Minibinder design against an HTH arsR-type domain-containing protein from Actinomycetota

Target sequence: MASAALHHPRIEDLQLEGVLHALSDPIRLQMVRELARRDEPCACGSIDVPVSKSTRTHHWRVLRENGVIRQVECGTAKLTELRREDLDTRFPGLLGVVLREQADRETATPAASLRA

Starting binder sequence: SEEEQEAKIKELEERLSGLVKEFFKLFAMFKAGAPIKELKEINERLKRELEEVKKEVEALKETPDVENLMGSVKFLQRKLNWLERKIKERENQ

Computed backbone of the complex, before any changes:
Amino acid sequence: MASAALHHPRIEDLQLEGVLHALSDPIRLQMVRELARRDEPCACGSIDVPVSKSTRTHHWRVLRENGVIRQVECGTAKLTELRREDLDTRFPGLLGVVLREQADRETATPAASLRA
Amino acid sequence: SEEEQEAKIKELEERLSGLVKEFFKLFAMFKAGAPIKELKEINERLKRELEEVKKEVEALKETPDVENLMGSVKFLQRKLNWLERKIKERENQ
């Protein structure tokens, strides 16, 4: 068993439904938004979200196994990034729309009153 | 054999993990304002060591595990390249 081996799907094996599932949870979307905002290398523990540590670990796993992020182990921490280039290649425009919609919601009137 | 390749993958994963740890130390030195010459030397050393790992991964029979390992190698390579650019930007201030 490769105990340090973290599973990441290949670009050609990414499934749209898996990526959409990974992005549909408000906590996971918050984690993705934070990764997108940061220019610097990021350890997964440096992203603070209002859930237990075990729940946060589960959310990272969901993002990783559906191909939204890549992680490399470093002792007890994991160097983490969005697979932005891979997602843009496999699903052009998807990540950009998701990130733009979140930014617009936080800086403008919530769209919930106008759309289904 | 498969057992020999699995053992090699584990070895390379451990070397990669060590390089990631060294990368974080280098990044901490960068944020602490360490001398530019020292930062460049360490960054170049880590890039060379990572390139050695990359070549060993390329010599393995392609499997999903090897492809995953290569993805992690390229991830760290992007981070070393990113930090190299940041070091040069600071140097040119």

All structures and effects described here were predicted by computation, and none was measured.

Variant 1. The S17E+F27Q+S72D substitutions reduced predicted affinity relative to the starting design, which served as the first template. There, binder S17 hydrogen-bonded to the backbone of target E73, binder F27 lay against target E40 and P41, and binder S72 only grazed target R70, Q71 and V72. The variant could not be placed reliably on the target, so its contacts offered no explanation.

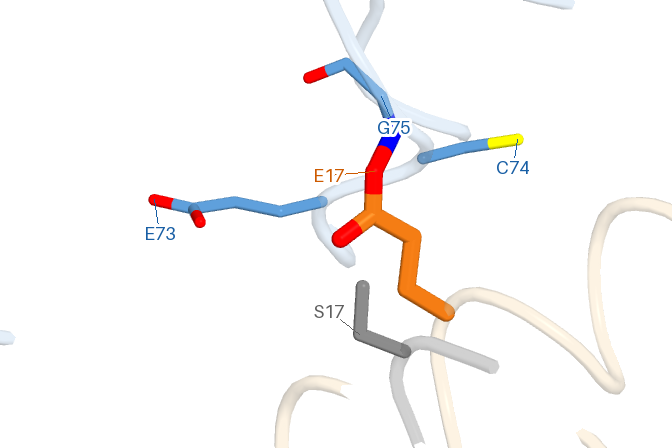
S17E near target E73, C74 and G75, with the old side chain in gray, the new one in orange and target residues in blue. These views use one predicted model apiece and draw its polar contacts as dashes; the text goes by what most predictions agree on, which may be fewer bonds.

Variant 2. The F23Y+S72Y variant showed much poorer predicted binding. Binder F23 had rested on target P41, while binder S72 sat at the edge of target R70, Q71 and V72. Tyrosine added a hydroxyl at the first site and considerable bulk at the second. Crowding was a possible cause, but no dependable model of the complex emerged.

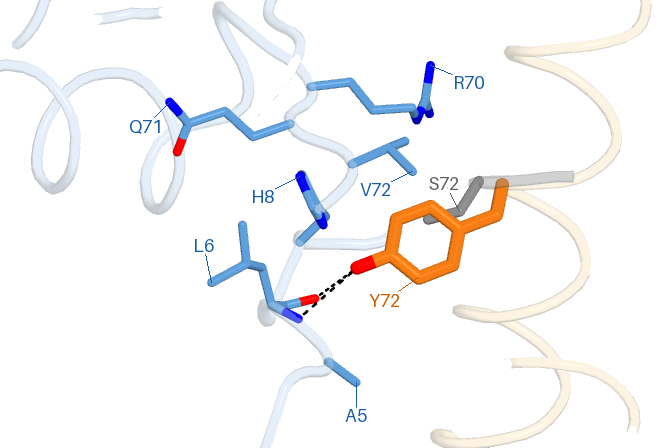
S72Y beside target H8, R70, Q71 and V72.

Variant 3. With the template as the baseline, N68Y+F75V lowered computed affinity. Binder N68 had hydrogen-bonded to target H8 and the backbone of L6, and binder F75 had covered target R70 to V72 and L79 to E81. Losing either the small polar amide or the broad ring may have mattered, though the variant's binding position was uncertain.

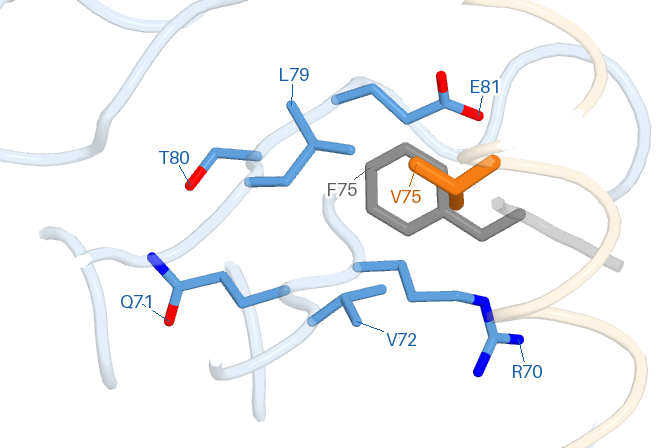
F75V with target R70 to V72 and L79 to E81.

Variant 4. When the binder took on F24Q+E67K+K86A, its engagement was predicted to be severely impaired. Binder F24 had contacted target A43, C74 and L79, while binder E67 and K86 formed salt bridges with target R10 and D39, respectively. No reliable complex resulted. Removing both charge pairs and putting a lysine near target R10 was a plausible cause, as was making a nonpolar contact polar.

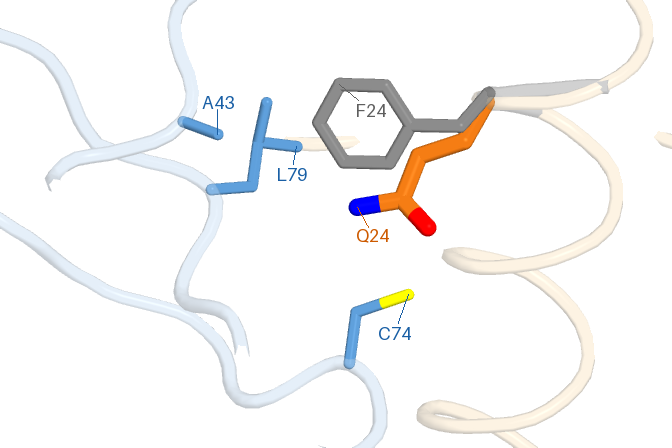
F24Q laid onto the template's pose, near target A43, C74 and L79.

Variant 5. In the S72D+K79A variant, the binder's modelled hold on the target was much weaker. Binder S72 had made only glancing contacts, whereas binder K79 lay against target P41 and formed a salt bridge with target E81. Alanine could not supply that charge, which may have contributed, but the variant had no trustworthy placement and neither mutation was tested alone.

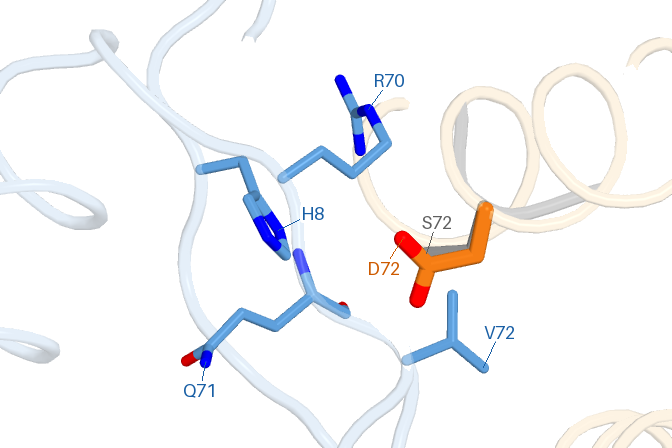
S72D laid onto the template's pose, near target H8, R70, Q71 and V72.

Variant 6. With E13Y+S17E+S72D, predicted binding improved. Binder D72 formed a salt bridge with target R70 and settled against V72, residues that serine had hardly reached. Binder Y13 kept the contact with target A5, the hydrogen bond from binder position 17 moved from the backbone of target E73 to that of G75, and binder F75 lost contact with target Q71. The new charge pair was a plausible source of the gain, though it was not isolated. Since S17E and S72D were acceptable here, suspicion for the losses in variants 1 and 5 fell on F27Q and K79A. This variant became the template.

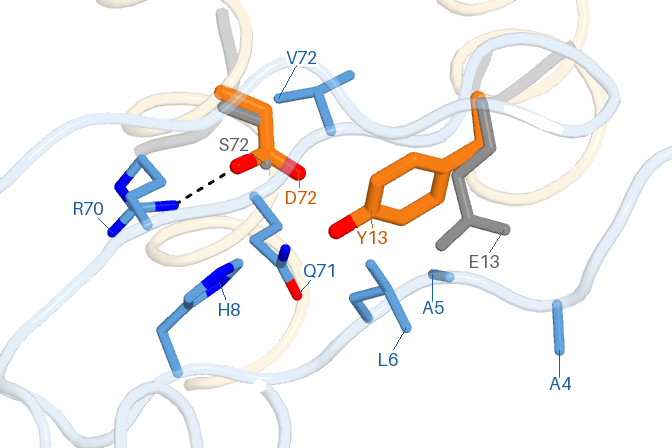
S72D and E13Y with target A5, H8, R70 and V72.

Variant 7. The F23L+W82R substitutions sharply reduced predicted affinity. Binder L23 still touched target P41. Binder W82 had spanned target D39, E40 and P41 and hydrogen-bonded to both the side chain and backbone of D39, whereas R82 reached only D39, forming a salt bridge. Elsewhere, binder N68 exchanged a hydrogen bond to the target H8 backbone for one to R70, and binder K79 and K86 gained contacts. These additions apparently could not replace the broad indole surface, although F23L may have shared responsibility.

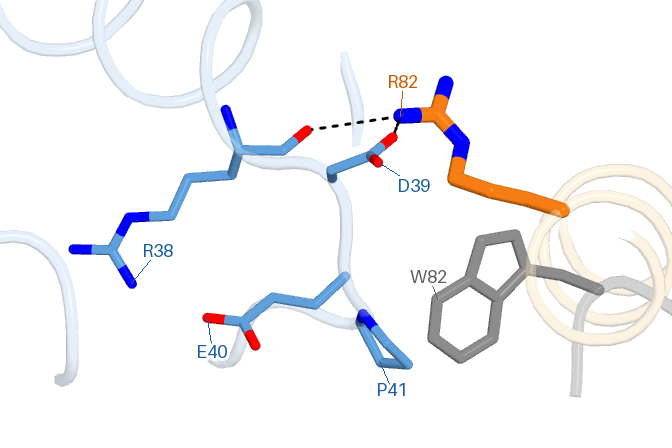
W82R beside target R38, D39, E40 and P41.

Variant 8. The L16F+F75I+W82K variant showed much poorer computed binding. It enlarged binder L16, which had touched target V72, and removed the rings of binder F75 and W82 from the target's strands and its D39 to P41 loop, respectively. Losing two wide contacts at once was a likely cause, but the model was too uncertain to show new ones.

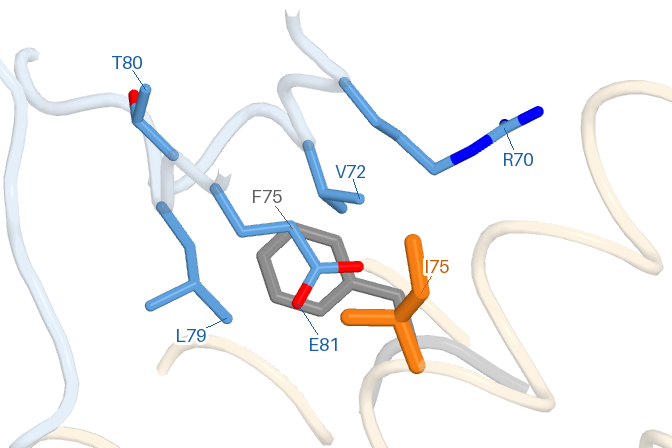
F75I laid onto the template's pose, near target R70, V72 and L79 to E81.

Variant 9. Relative to the template, F27Y+K61P raised predicted affinity. Binder Y27 stayed on target P41 but gave up the contact with E40, and binder K79 lost its contacts with target P41 and E81. Binder position 61, in a loop, had no lasting target contact before or after. The contacts therefore did not explain the gain. Proline may have stiffened the loop, but the two mutations were not separated, and both were carried forward.

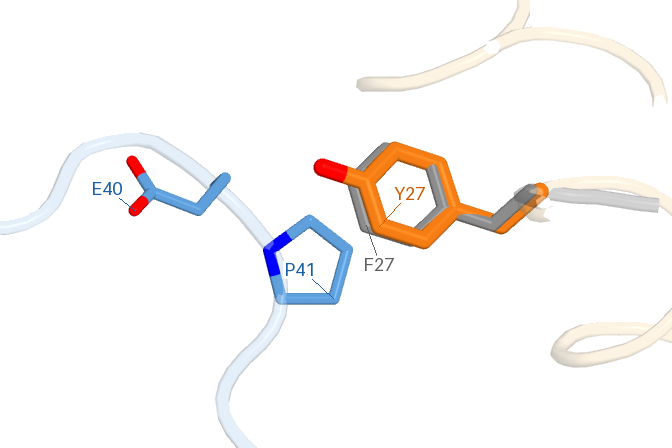
F27Y beside target E40 and P41.

Variant 10. Once the binder took on Y27E+N68Q+W82N, its expected engagement was greatly impaired. The mutations removed the rings of binder Y27 and W82 from the target's D39 to P41 loop and introduced an acid near that acidic stretch. They also lengthened binder N68, which had hydrogen-bonded to target L6, H8 and R70. Any of these could have hurt, and no credible bound arrangement was found.

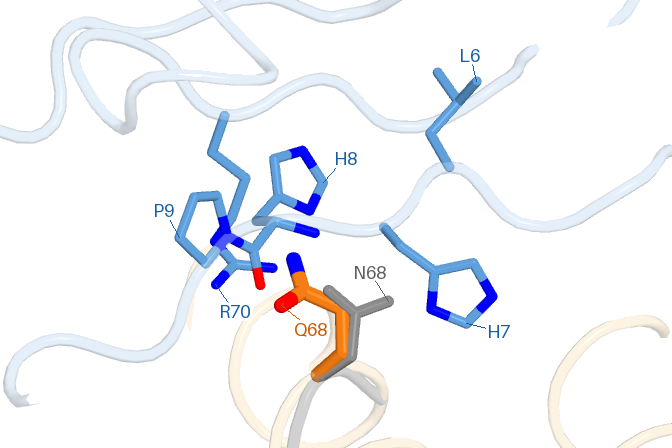
N68Q laid onto the template's pose, near target L6 to P9 and R70.

Variant 11. In the D72N+F75A variant, the binder's predicted hold was essentially unchanged. Binder N72 replaced the salt bridge to target R70 with a hydrogen bond and stayed against V72, while binder A75 only brushed the surface that the ring had covered. Binder E17 and N68 picked up hydrogen bonds to the target G75 backbone and R70, respectively, and target L79 was contacted by binder K79 instead of V20. These adjustments may have offset the missing ring. The template was retained.

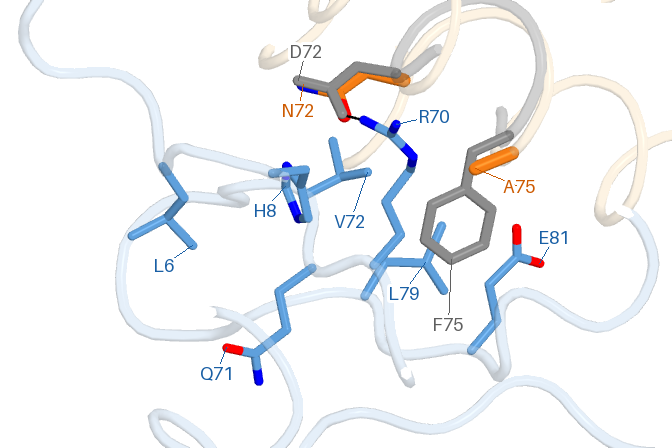
F75A and D72N with target R70, V72, L79 and E81.

Variant 12. With Y13M+F75D, modelled binding weakened greatly. Binder Y13 had touched target A5, and binder F75 had lain across target R70, V72, L79, T80 and E81. Aspartate would put a negative charge beside two nonpolar side chains and a glutamate, probably a poor match. The variant could not be positioned with confidence, and a contribution from Y13M remained possible.

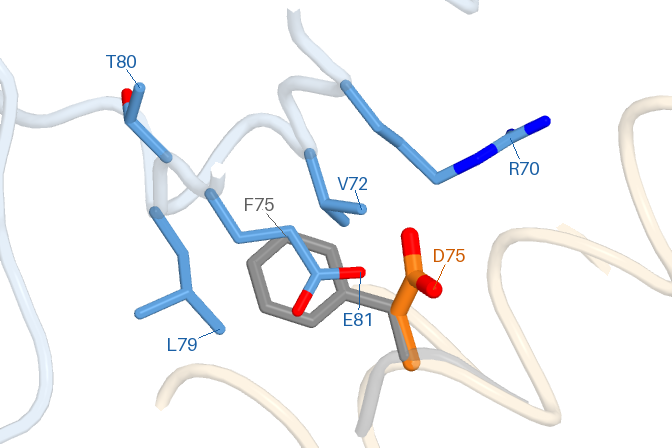
F75D laid onto the template's pose, near target R70, V72 and L79 to E81.

Variant 13. The F24L substitution enhanced predicted affinity. Binder L24 contacted target C74 and L79, just as phenylalanine had. Binder K79 regained its salt bridge with target E81, while binder V20 lost contact with target L79. The gain belonged to this single mutation, perhaps because a smaller nonpolar side chain let the binder seat more comfortably on the target's strands. This variant became the template.

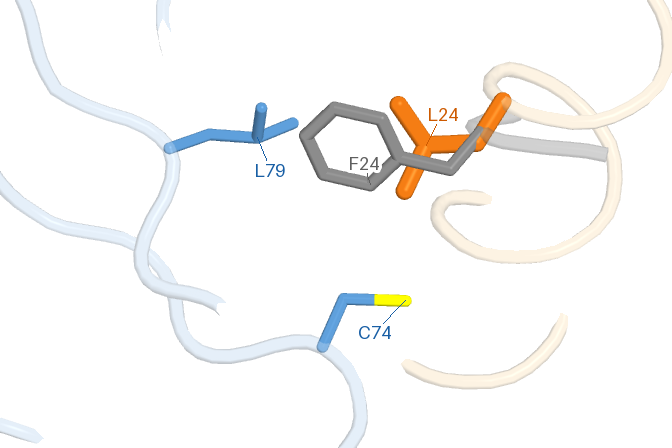
F24L beside target C74 and L79.

Variant 14. The L24F+F75A variant showed much poorer predicted binding. The restored binder F24 touched target A43 as well as C74 and L79, but binder A75 scarcely reached the target's strands. As in variant 11, binder E17 gained a hydrogen bond to the target G75 backbone and binder K79 met target L79. Undoing the favorable leucine probably accounted for part of the loss, and removing the ring at position 75 may have deepened it.

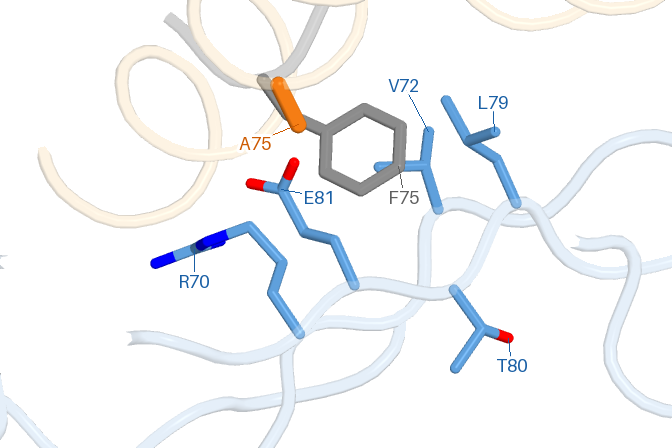
F75A with target R70, V72, L79, T80 and E81.

Variant 15. Against the template, L24F+N43L+K79A lowered computed affinity substantially. Binder F24 kept the contacts with target C74 and L79, and binder position 43, in helix 2, made no consistent target contact in either form. Binder A79 touched target P41 but could not maintain the salt bridge to E81. Binder Y27 also lost target P41, and binder W82 lost its packing and a hydrogen bond with target D39. A looser grip on this acidic region may have compounded the reversal at position 24.

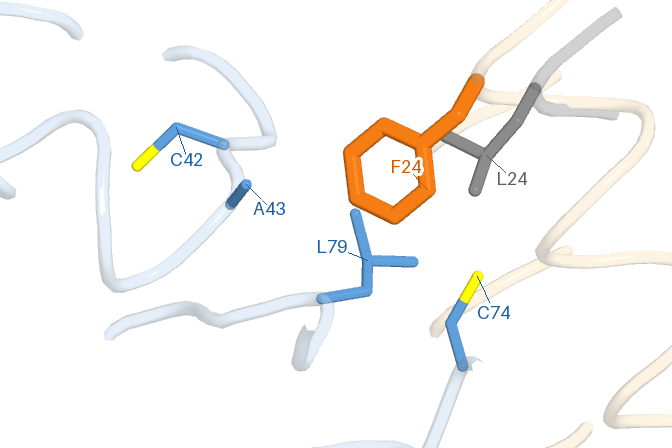
L24F beside target C42, A43, C74 and L79.

Variant 16. When the binder took on F75A alone, its engagement was predicted to be severely impaired. Removing the ring that covered target R70, V72, L79, T80 and E81 left no reliable complex, showing that this template depended on binder F75. The same mutation had been tolerated in variant 11, alongside binder N72 and F24, so its cost appeared to depend on the surrounding residues.

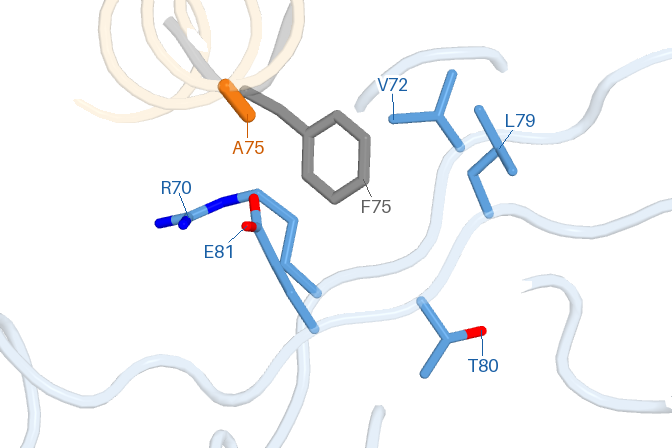
F75A laid onto the template's pose, near target R70, V72 and L79 to E81.

The best design was variant 13, which carried E13Y+S17E+F24L+F27Y+K61P+S72D. It was predicted to bind far better than the starting design, and its interface was modelled with confidence.

Final binder sequence: SEEEQEAKIKELYERLEGLVKEFLKLYAMFKAGAPIKELKEINERLKRELEEVKKEVEALPETPDVENLMGDVKFLQRKLNWLERKIKERENQ

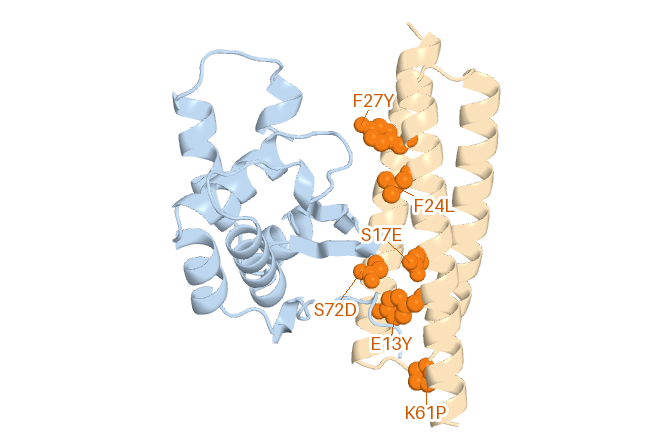
The final complex, with the target in pale blue, the binder in pale orange and side chains that differ from the start as orange spheres.

Overall, the predictions favored a binder that covered the target's strands and its D39 to P41 loop with nonpolar and aromatic side chains from helices 1 and 3. On the strands, this meant phenylalanine at binder position 75 and leucine rather than phenylalanine at 24, the two preferences established by single mutations. On the loop, the best design used binder W82 for both packing and hydrogen bonds, with binder F23 and Y27 against target P41.

Around these contacts, the predictions favored complementary polar groups, though the evidence came from combined mutations. Acidic binder E67 and D72 paired with target R10 and R70, basic binder R78 and K79 with target E81, and binder K86 with target D39. The short amide of binder N68 hydrogen-bonded to target L6 and H8. Binder Y13, E17 and P61 arrived in improved variants, but their individual value remained unknown.

The predictions argued against shrinking or charging binder F75, with variant 11 as the one tolerated exception. Other binder changes to avoid, each seen only in combination, were replacing W82 or F23, putting glutamine or glutamate at 27, enlarging N68, placing tyrosine at 72, and removing or reversing the charges at 67, 79 and 86.